# Mutating a minibinder against a VapC45 PIN-like domain

A leucine flanked by arginines is the most distinctive residue of this site on a bacterial VapC45 PIN-like domain-containing protein. It offers a small greasy patch on a positively charged surface, which also includes a histidine-bearing loop.

Target sequence: MSRVFFVDRDLGKAFPAALAAAGIEVRPYCAVFARDDVLDEIWLAHCGRQGWIALTHDRSIGLRRRSPAAFPEVFASGVGLIILMGHRKTSDLADAFICSRTKVEAFLDRHPPPFIAKFYSSPGAPEGEKRGPGRIEMIVSGSTRR

Starting binder, a 76-residue helical minibinder: QTLLEEIREKAREYKNNPGRFMDALVDILERFVFRGEVSEKLAKRIFNRAKRGVDEKGYPSQQLLRIAEQVIAEAQ

Modelled complex:
Amino acid sequence: MSRVFFVDRDLGKAFPAALAAAGIEVRPYCAVFARDDVLDEIWLAHCGRQGWIALTHDRSIGLRRRSPAAFPEVFASGVGLIILMGHRKTSDLADAFICSRTKVEAFLDRHPPPFIAKFYSSPGAPEGEKRGPGRIEMIVSGSTRR
Amino acid sequence: QTLLEEIREKAREYKNNPGRFMDALVDILERFVFRGEVSEKLAKRIFNRAKRGVDEKGYPSQQLLRIAEQVIAEAQ
């Protein structure tokens, strides 16, 4: 997997650690920024410059009109932002994301930044069973095709 | 159906599952914002106040409903 994922601070420490252990290249917020109060437009712009896909659990970001003009911090920065949905433990979000890596890669192959997308976790699997993939939904695209 | 009516239905449906209520609340708020029936600012206030209740105190869905009612009333 060639892509780098920036992990926002609201996903805690367990989420990026689990992704890293699964072989996903991550940049946790605390490894990139010394301060906890960096504005969204600043860390999103950094992700855009680095070519990183940004992961956040801030579900309030999507409570806007679905147009690029409503999200200047994403579309001016050229970043792809994935909002992890659902009220659940960060370890469960990580497991669901990891189980979905093929779907996430296919989505990223088809939808170059900038964009805003939502990721919906699959249910946890019983012992001895493989967790099924989650779902990724495009919310706002900066491209009229592709 | 009004914003409060939809929230009340989900609070009743998920009375013992504040996590599922919060998921439903996001869906409800999104639809009302997309339709222009609720401001982005009001939607974020409702969500953030409800989320704090679940994260910090484990409030049941009925208490989260009361929070939503208060925030909506304050905006009027």

All structures and binding outcomes here were predicted, with no experimental affinity data behind them.

The binder faced the target with helices 2 and 3. These met the target's helical stretch R59–L63, its loops R64–R66 and M85–R88, and K118 on a strand. Each step mutated the parent, meaning the best binder so far, and its mutations were carried forward only if the variant came out ahead.

## Step 1: L29→F + F34→E

On helix 2, L29 grazed target L63, and F34 lay against target R66. Compared with the starting design, the variant was predicted to bind far better, and it became the parent.

F29 now packed on L63, while E34 stayed against R66 and hydrogen-bonded to its backbone. Fuller cover of the leucine and an acid beside the basic loop were both plausible contributors.

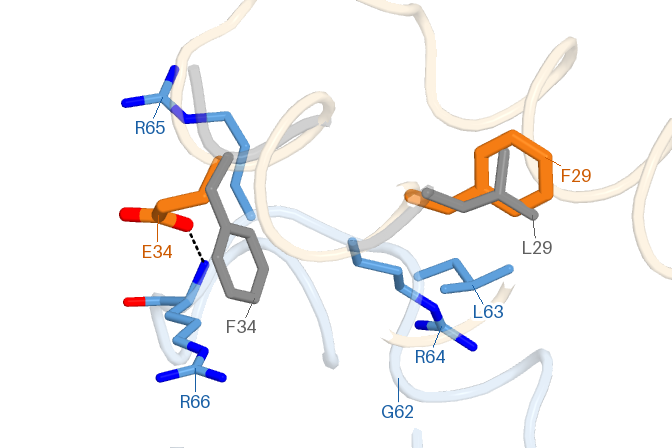
F34→E + L29→F near target L63 and R64–R66, with old side chains gray, new ones orange and target residues blue. These views use one predicted model apiece and draw its polar contacts as dashes; only those that persist from model to model count as bonds in the text.

## Step 2: E40→R + F47→L

On helix 3, E40 rested on target R64, and F47 on target R59 and S60. The variant's predicted affinity fell sharply.

No reliable complex emerged, so there were no new contacts to read. Arginine may have been repelled by R64, and leucine may have covered less surface than the ring.

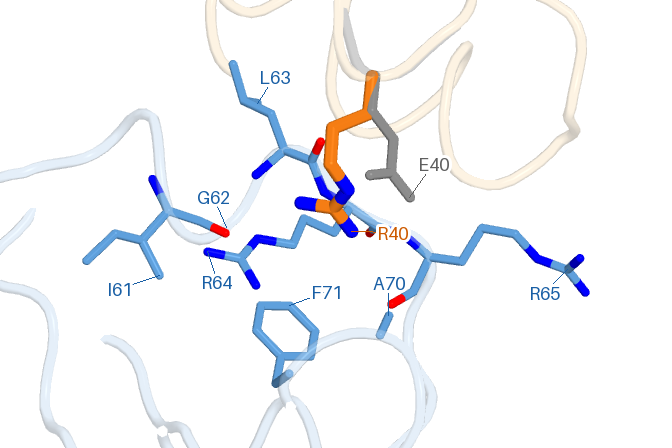
E40→R laid onto the parent's pose, near target L63, R64 and R65.

## Step 3: V33→E + F47→L

V33, on helix 2, touched target R64, while F47 lay across target R59 and S60. With these mutations, the binder was expected to bind much less avidly.

Again, it could not be placed with confidence. F47→L was common to both losses, which cast suspicion on it, although it was never tested alone.

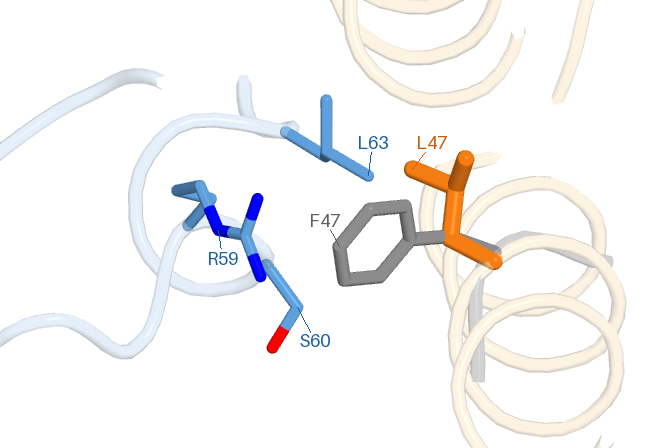
F47→L laid onto the parent's pose, beside target R59, S60 and L63.

## Step 4: M22→Y + E40→L

M22, on helix 2, leaned on target H87, and E40 on target R64. In this variant, modelled recognition of the target was far poorer.

The binding mode was uncertain. Tyrosine might have crowded the histidine loop, or leucine might have been a poor substitute for a polar group near the arginines.

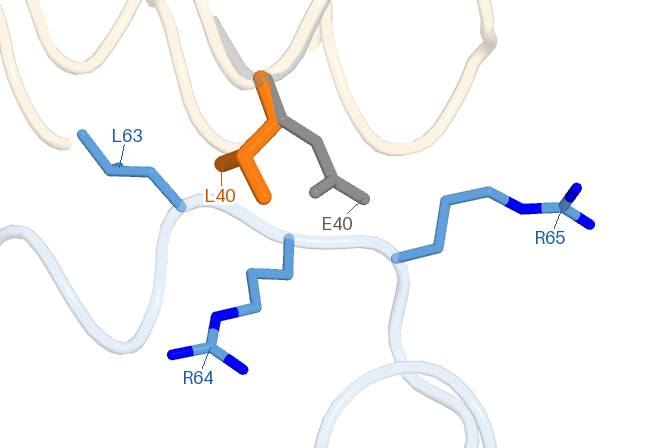
E40→L laid onto the parent's pose, beside target L63, R64 and R65.

## Step 5: V26→Y + K51→R

Consider V26 on helix 2, which only skimmed target R59, L63 and M85, and K51 on helix 3, whose positive charge sat near R59. Mutating the pair helped predicted binding, and this variant became the parent.

Y26 packed against all three residues and target K118, hydrogen-bonding to K118 and the R59 backbone. R51 scarcely met R59, and binder N48 gained a hydrogen bond to target S60. Tyrosine seemed well suited here, with a ring for nonpolar surfaces and a hydroxyl for polar partners, though its effect was not isolated.

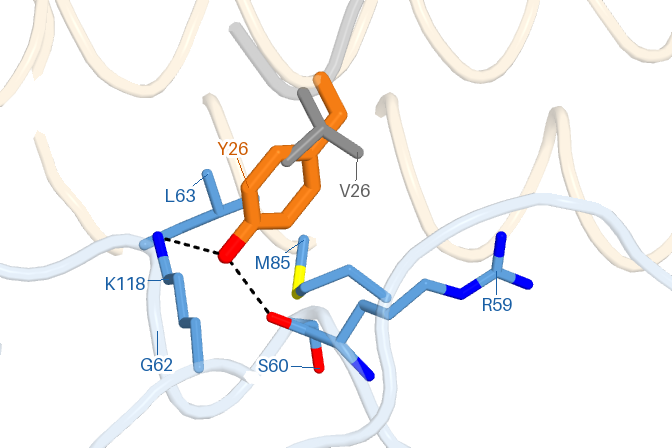
V26→Y among target R59, L63, M85 and K118.

## Step 6: E40→K + K44→A

E40 now lay on target R64 and hydrogen-bonded to the R65 backbone. K44, a turn along helix 3, touched target S60 and sat near the like-charged R64. If both mutations were made, the prediction ran, binding would be severely compromised.

No dependable arrangement was found. As in step 2, a positive charge at position 40 probably suited the arginine loop poorly, whatever relief came from removing K44.

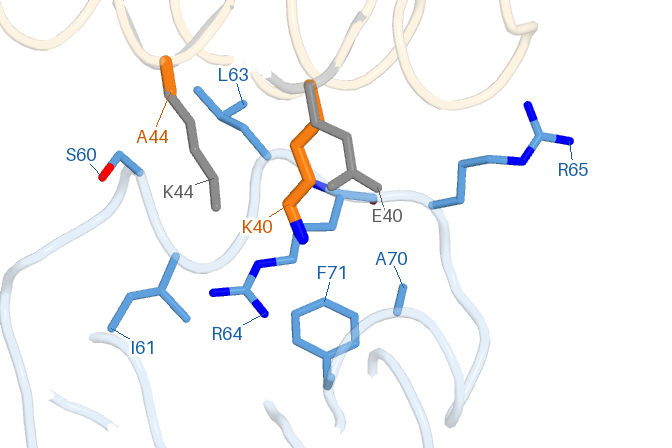
E40→K + K44→A laid onto the parent's pose, near target S60, L63, R64 and R65.

## Step 7: E40→Y + N48→Q

E40 contacted target R64 and R65, while N48, also on helix 3, hydrogen-bonded to target S60. Against the parent, the variant was computed to bind worse.

Y40 packed on target L63 and R64, and Q48 kept the S60 bond. However, binder F29 lost its packing on L63, and V33 its packing on R64. The new ring may have competed with its neighbours, or the longer glutamine may have fitted less well.

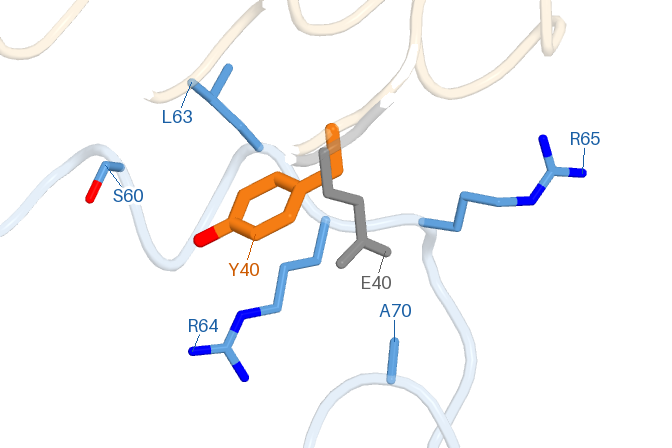
E40→Y beside target L63, R64 and R65.

## Step 8: V33→S + E34→D

V33 rested on target R64. E34 lay against target R66 and made backbone hydrogen bonds with R65 and R66. Predicted affinity decreased steeply.

The variant had no convincing docked position. Serine offered less nonpolar surface and aspartate less reach. Both are also indifferent helix formers, so this part of helix 2 may have loosened.

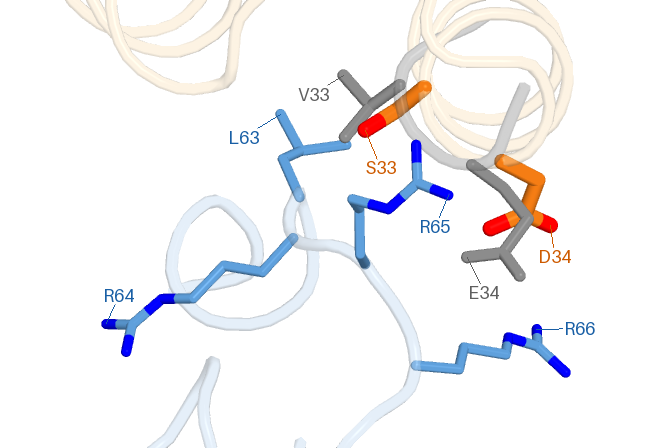
E34→D + V33→S laid onto the parent's pose, beside target L63 and R64–R66.

## Step 9: E30→T + E34→D

E30, on helix 2, formed salt bridges with target R66 and K118, while E34 held the R65–R66 backbone. With this pair mutated, the binder was predicted to hold the target far less tightly.

T30 merely brushed L63, R66 and K118. D34 kept its packing and hydrogen bond with R66, but not the R65 bond. Losing two salt bridges was the likeliest cost, although the shorter acid could have added to it.

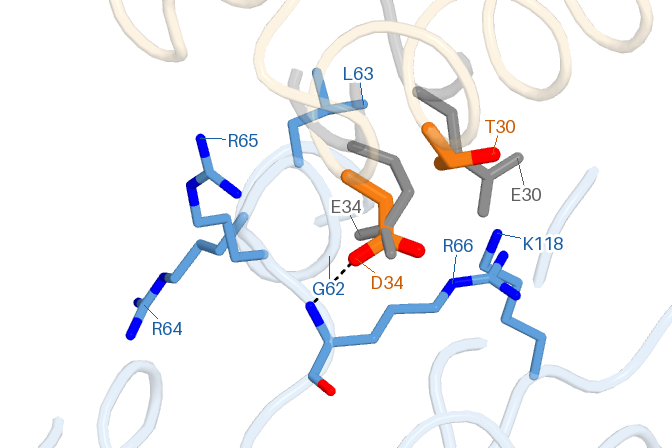
E34→D + E30→T near target L63, R65, R66 and K118.

## Step 10: Y26→V + A68→V

Y26 bridged target R59, L63, M85 and K118, whereas A68, on helix 4, had no lasting target contact. Computed recognition of the target was much poorer.

V26 only grazed L63 and M85, and binder N48 lost its bond to target S60. Valine supplied neither bulk nor a polar tip, which may explain the drop. V68 still made no steady contact, but could have disturbed the binder's fold.

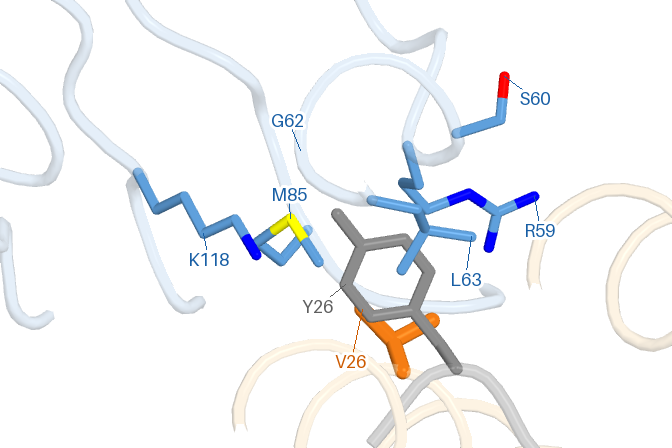
Y26→V among target R59, L63, M85 and K118.

## Step 11: A43→E + D55→E

Next, consider helix 3, where A43 lightly touched target L63 and D55 lightly touched target H87. Mutating both greatly hurt predicted binding.

The modelled complex became unreliable, and such faint original contacts did not explain why. One guess is that E43 forced a charge against the leucine.

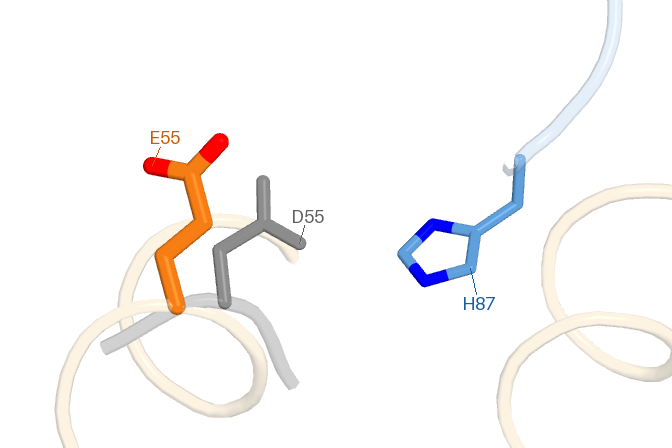
D55→E laid onto the parent's pose, beside target H87.

## Step 12: D23→V + Y26→D

D23, on helix 2, sat against target G86 and hydrogen-bonded to the H87 backbone. Y26 spanned target R59, L63, M85 and K118. With both changed, binding would probably be badly compromised, according to the prediction.

No trustworthy placement remained. A valine side chain cannot hydrogen-bond, and aspartate at position 26 may have been costly to bury beside L63 and M85.

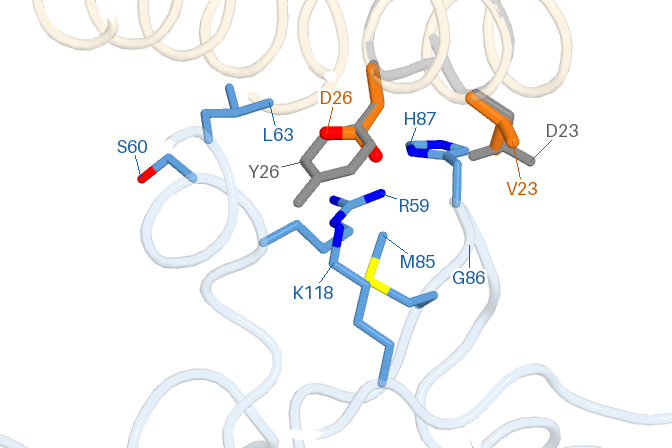
Y26→D + D23→V laid onto the parent's pose, near target R59, L63, M85–H87 and K118.

## Step 13: D23→N + E34→D

D23 held the target's G86–H87 segment, and E34 its R65–R66 segment. Relative to the parent, the variant was predicted to be far worse.

It found no well-defined binding mode. Both mutations look conservative, but one removed a charge and the other shortened a side chain, perhaps weakening the hold on both loops at once.

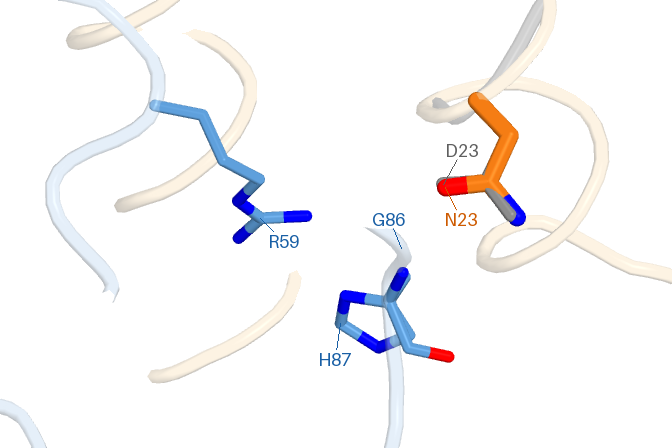
D23→N laid onto the parent's pose, near target R59, G86 and H87.

## Step 14: R51→E + V54→L

On helix 3, R51 made only glancing contact with target R59, and V54 packed on target H87. The variant's modelled affinity decreased.

E51 formed a salt bridge with R59, and L54 still met H87, but binder N48 lost its bond to target S60. Exposed salt bridges often gain little over contact with water, so this one may not have repaid the other changes.

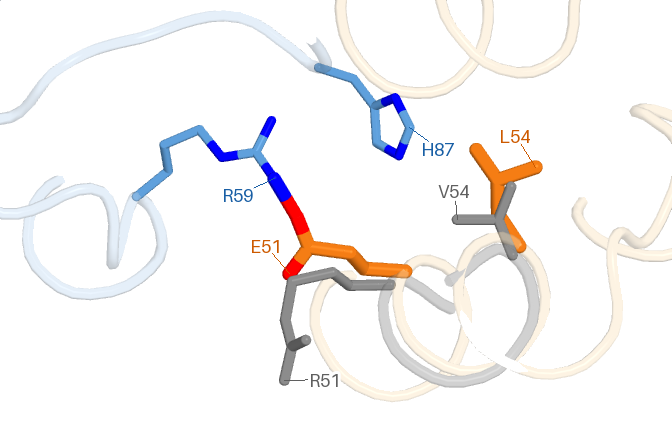
R51→E + V54→L beside target R59 and H87.

## Step 15: G19→Y + D23→L

G19, on helix 2, just reached target H87, while D23 lay on G86 and bonded to the H87 backbone. With these mutations, the binder was expected to bind far more weakly.

Its position on the target was unresolved. Leucine, like valine earlier, could not supply the side-chain hydrogen bond, and the added ring may have crowded the loop.

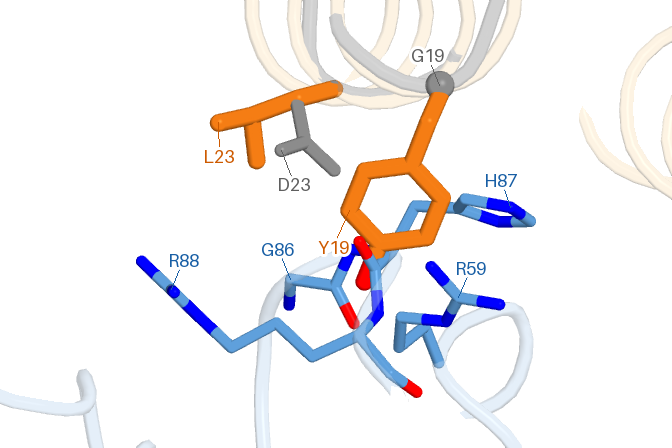
D23→L + G19→Y laid onto the parent's pose, near target G86, H87 and R88.

## Step 16: F29→L + E40→Y

F29 packed on target L63, while E40 touched target R64 and bonded to the R65 backbone. Predicted recognition of the target was better, and the variant became the parent.

Y40 covered L63 and R64, with the restored L29 only brushing L63. Binder D23 gained a salt bridge to target R88, and K44 no longer sat close to R64. Y40 had fared worse alongside F29 and Q48 in step 7, so perhaps L63 accommodated one of these rings better than two. Keeping N48 could also explain the difference.

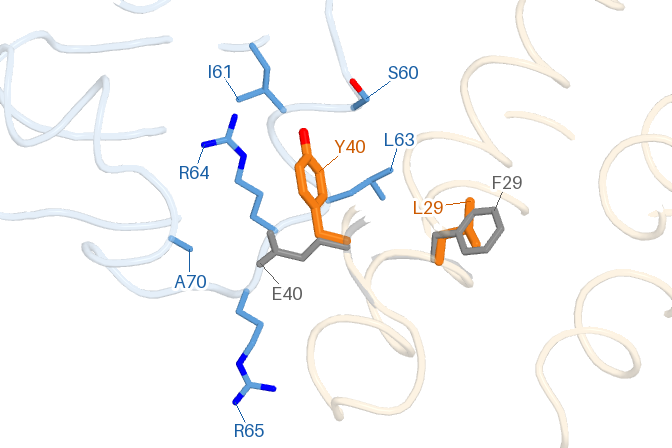
E40→Y + F29→L around target L63, R64 and R65.

## Step 17: D23→E + R51→E

Now consider D23, which engaged target G86, H87 and R88, and R51, which sat near the like-charged target R59. Changing both to glutamate hurt predicted binding.

E51 again paired with R59, and binder D55 gained a hydrogen bond to H87. E23, however, hardly touched G86 and H87 and lacked the R88 salt bridge. The loop seemed to need aspartate's length as well as its charge.

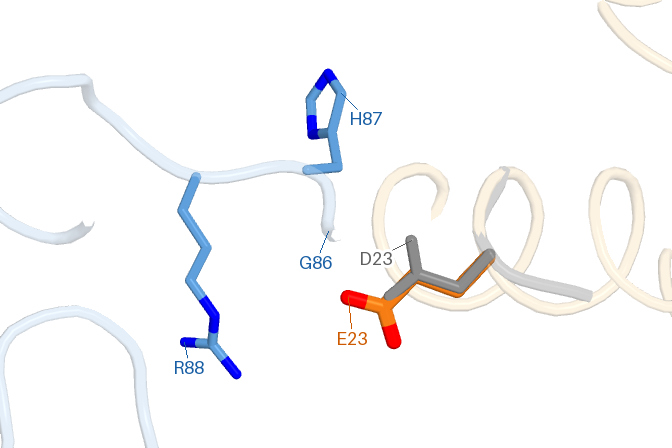
D23→E beside target G86, H87 and R88.

## Step 18: Y26→N + R51→K

Y26 packed on target R59, L63, M85 and K118, hydrogen-bonding to K118 and the R59 and G62 backbones. R51 remained near R59. If both mutations were made, predicted binding would be about unchanged, so the parent stayed.

N26 only skimmed those four side chains, and K51 still sat near R59. Binder M22 and D55 gained contacts with target H87, while V54 lost its own and F47 left target L63. The contacts did not explain the tie, but tyrosine was evidently dispensable in this background.

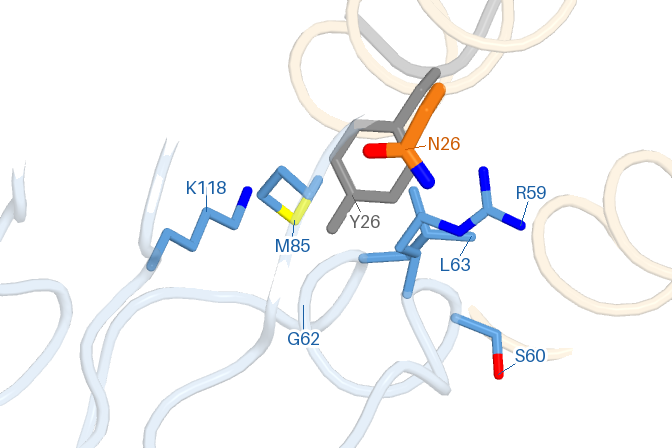
Y26→N among target R59, G62, L63, M85 and K118.

## Step 19: G19→F + V33→Y

G19 was at the fringe of target H87, and V33 rested on target R64. Compared with the parent, the variant was computed to bind worse.

F19 packed on target H87 and R88, while Y33 packed on L63 and R64 and hydrogen-bonded to the R65 backbone. Yet binder E34 lost its bond to the R66 backbone, and F47 its packing on L63. The larger side chains may have displaced contacts worth more than those they added.

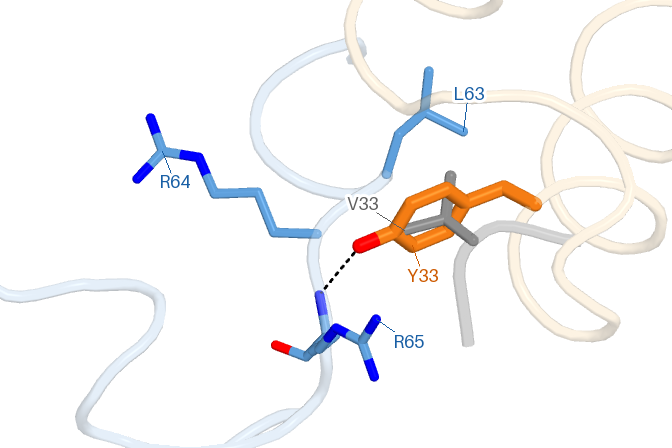
V33→Y beside target L63, R64 and R65.

## The resulting binder

The best design came from step 16 and carried V26→Y + F34→E + E40→Y + K51→R, with position 29 back to leucine. It had a confidently modelled interface and was predicted to bind far better than the starting design.

Final sequence: QTLLEEIREKAREYKNNPGRFMDALYDILERFVERGEVSYKLAKRIFNRARRGVDEKGYPSQQLLRIAEQVIAEAQ

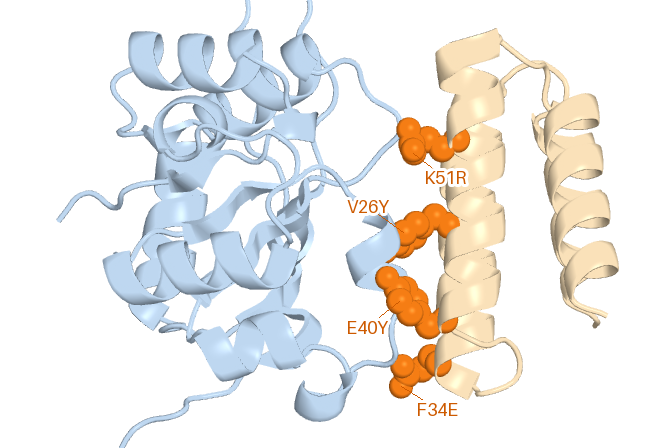
The whole final complex, with the target pale blue, the binder pale orange and side chains that differ from the start as orange spheres.

## What this target wants

Mutations always came in pairs, so preferences at single positions remain inferences. The predictions favored three acids on the binder's helix 2: aspartate at 23 for target G86–R88, glutamate at 30 for R66 and K118, and glutamate at 34 for the R65–R66 backbone. Every variant that altered these acids fared worse, even when the charge was kept.

Around target L63, they favored aromatic cover from binder Y26, Y40 and F47, with leucine at 29 when tyrosine occupied 40. Position 26 had some latitude, since a variant with asparagine held level, whereas those with valine or aspartate fell far behind. Compact valines at 33 and 54 suited target R64 and H87.

The predictions argued against a positive charge at binder position 40, nonpolar residues at 23, leucine at 47, glutamate at 43 and bulky rings at 19 or 33. Glutamate at 51 twice formed a salt bridge with target R59, yet both variants lost, so an added contact was no guarantee of better predicted binding.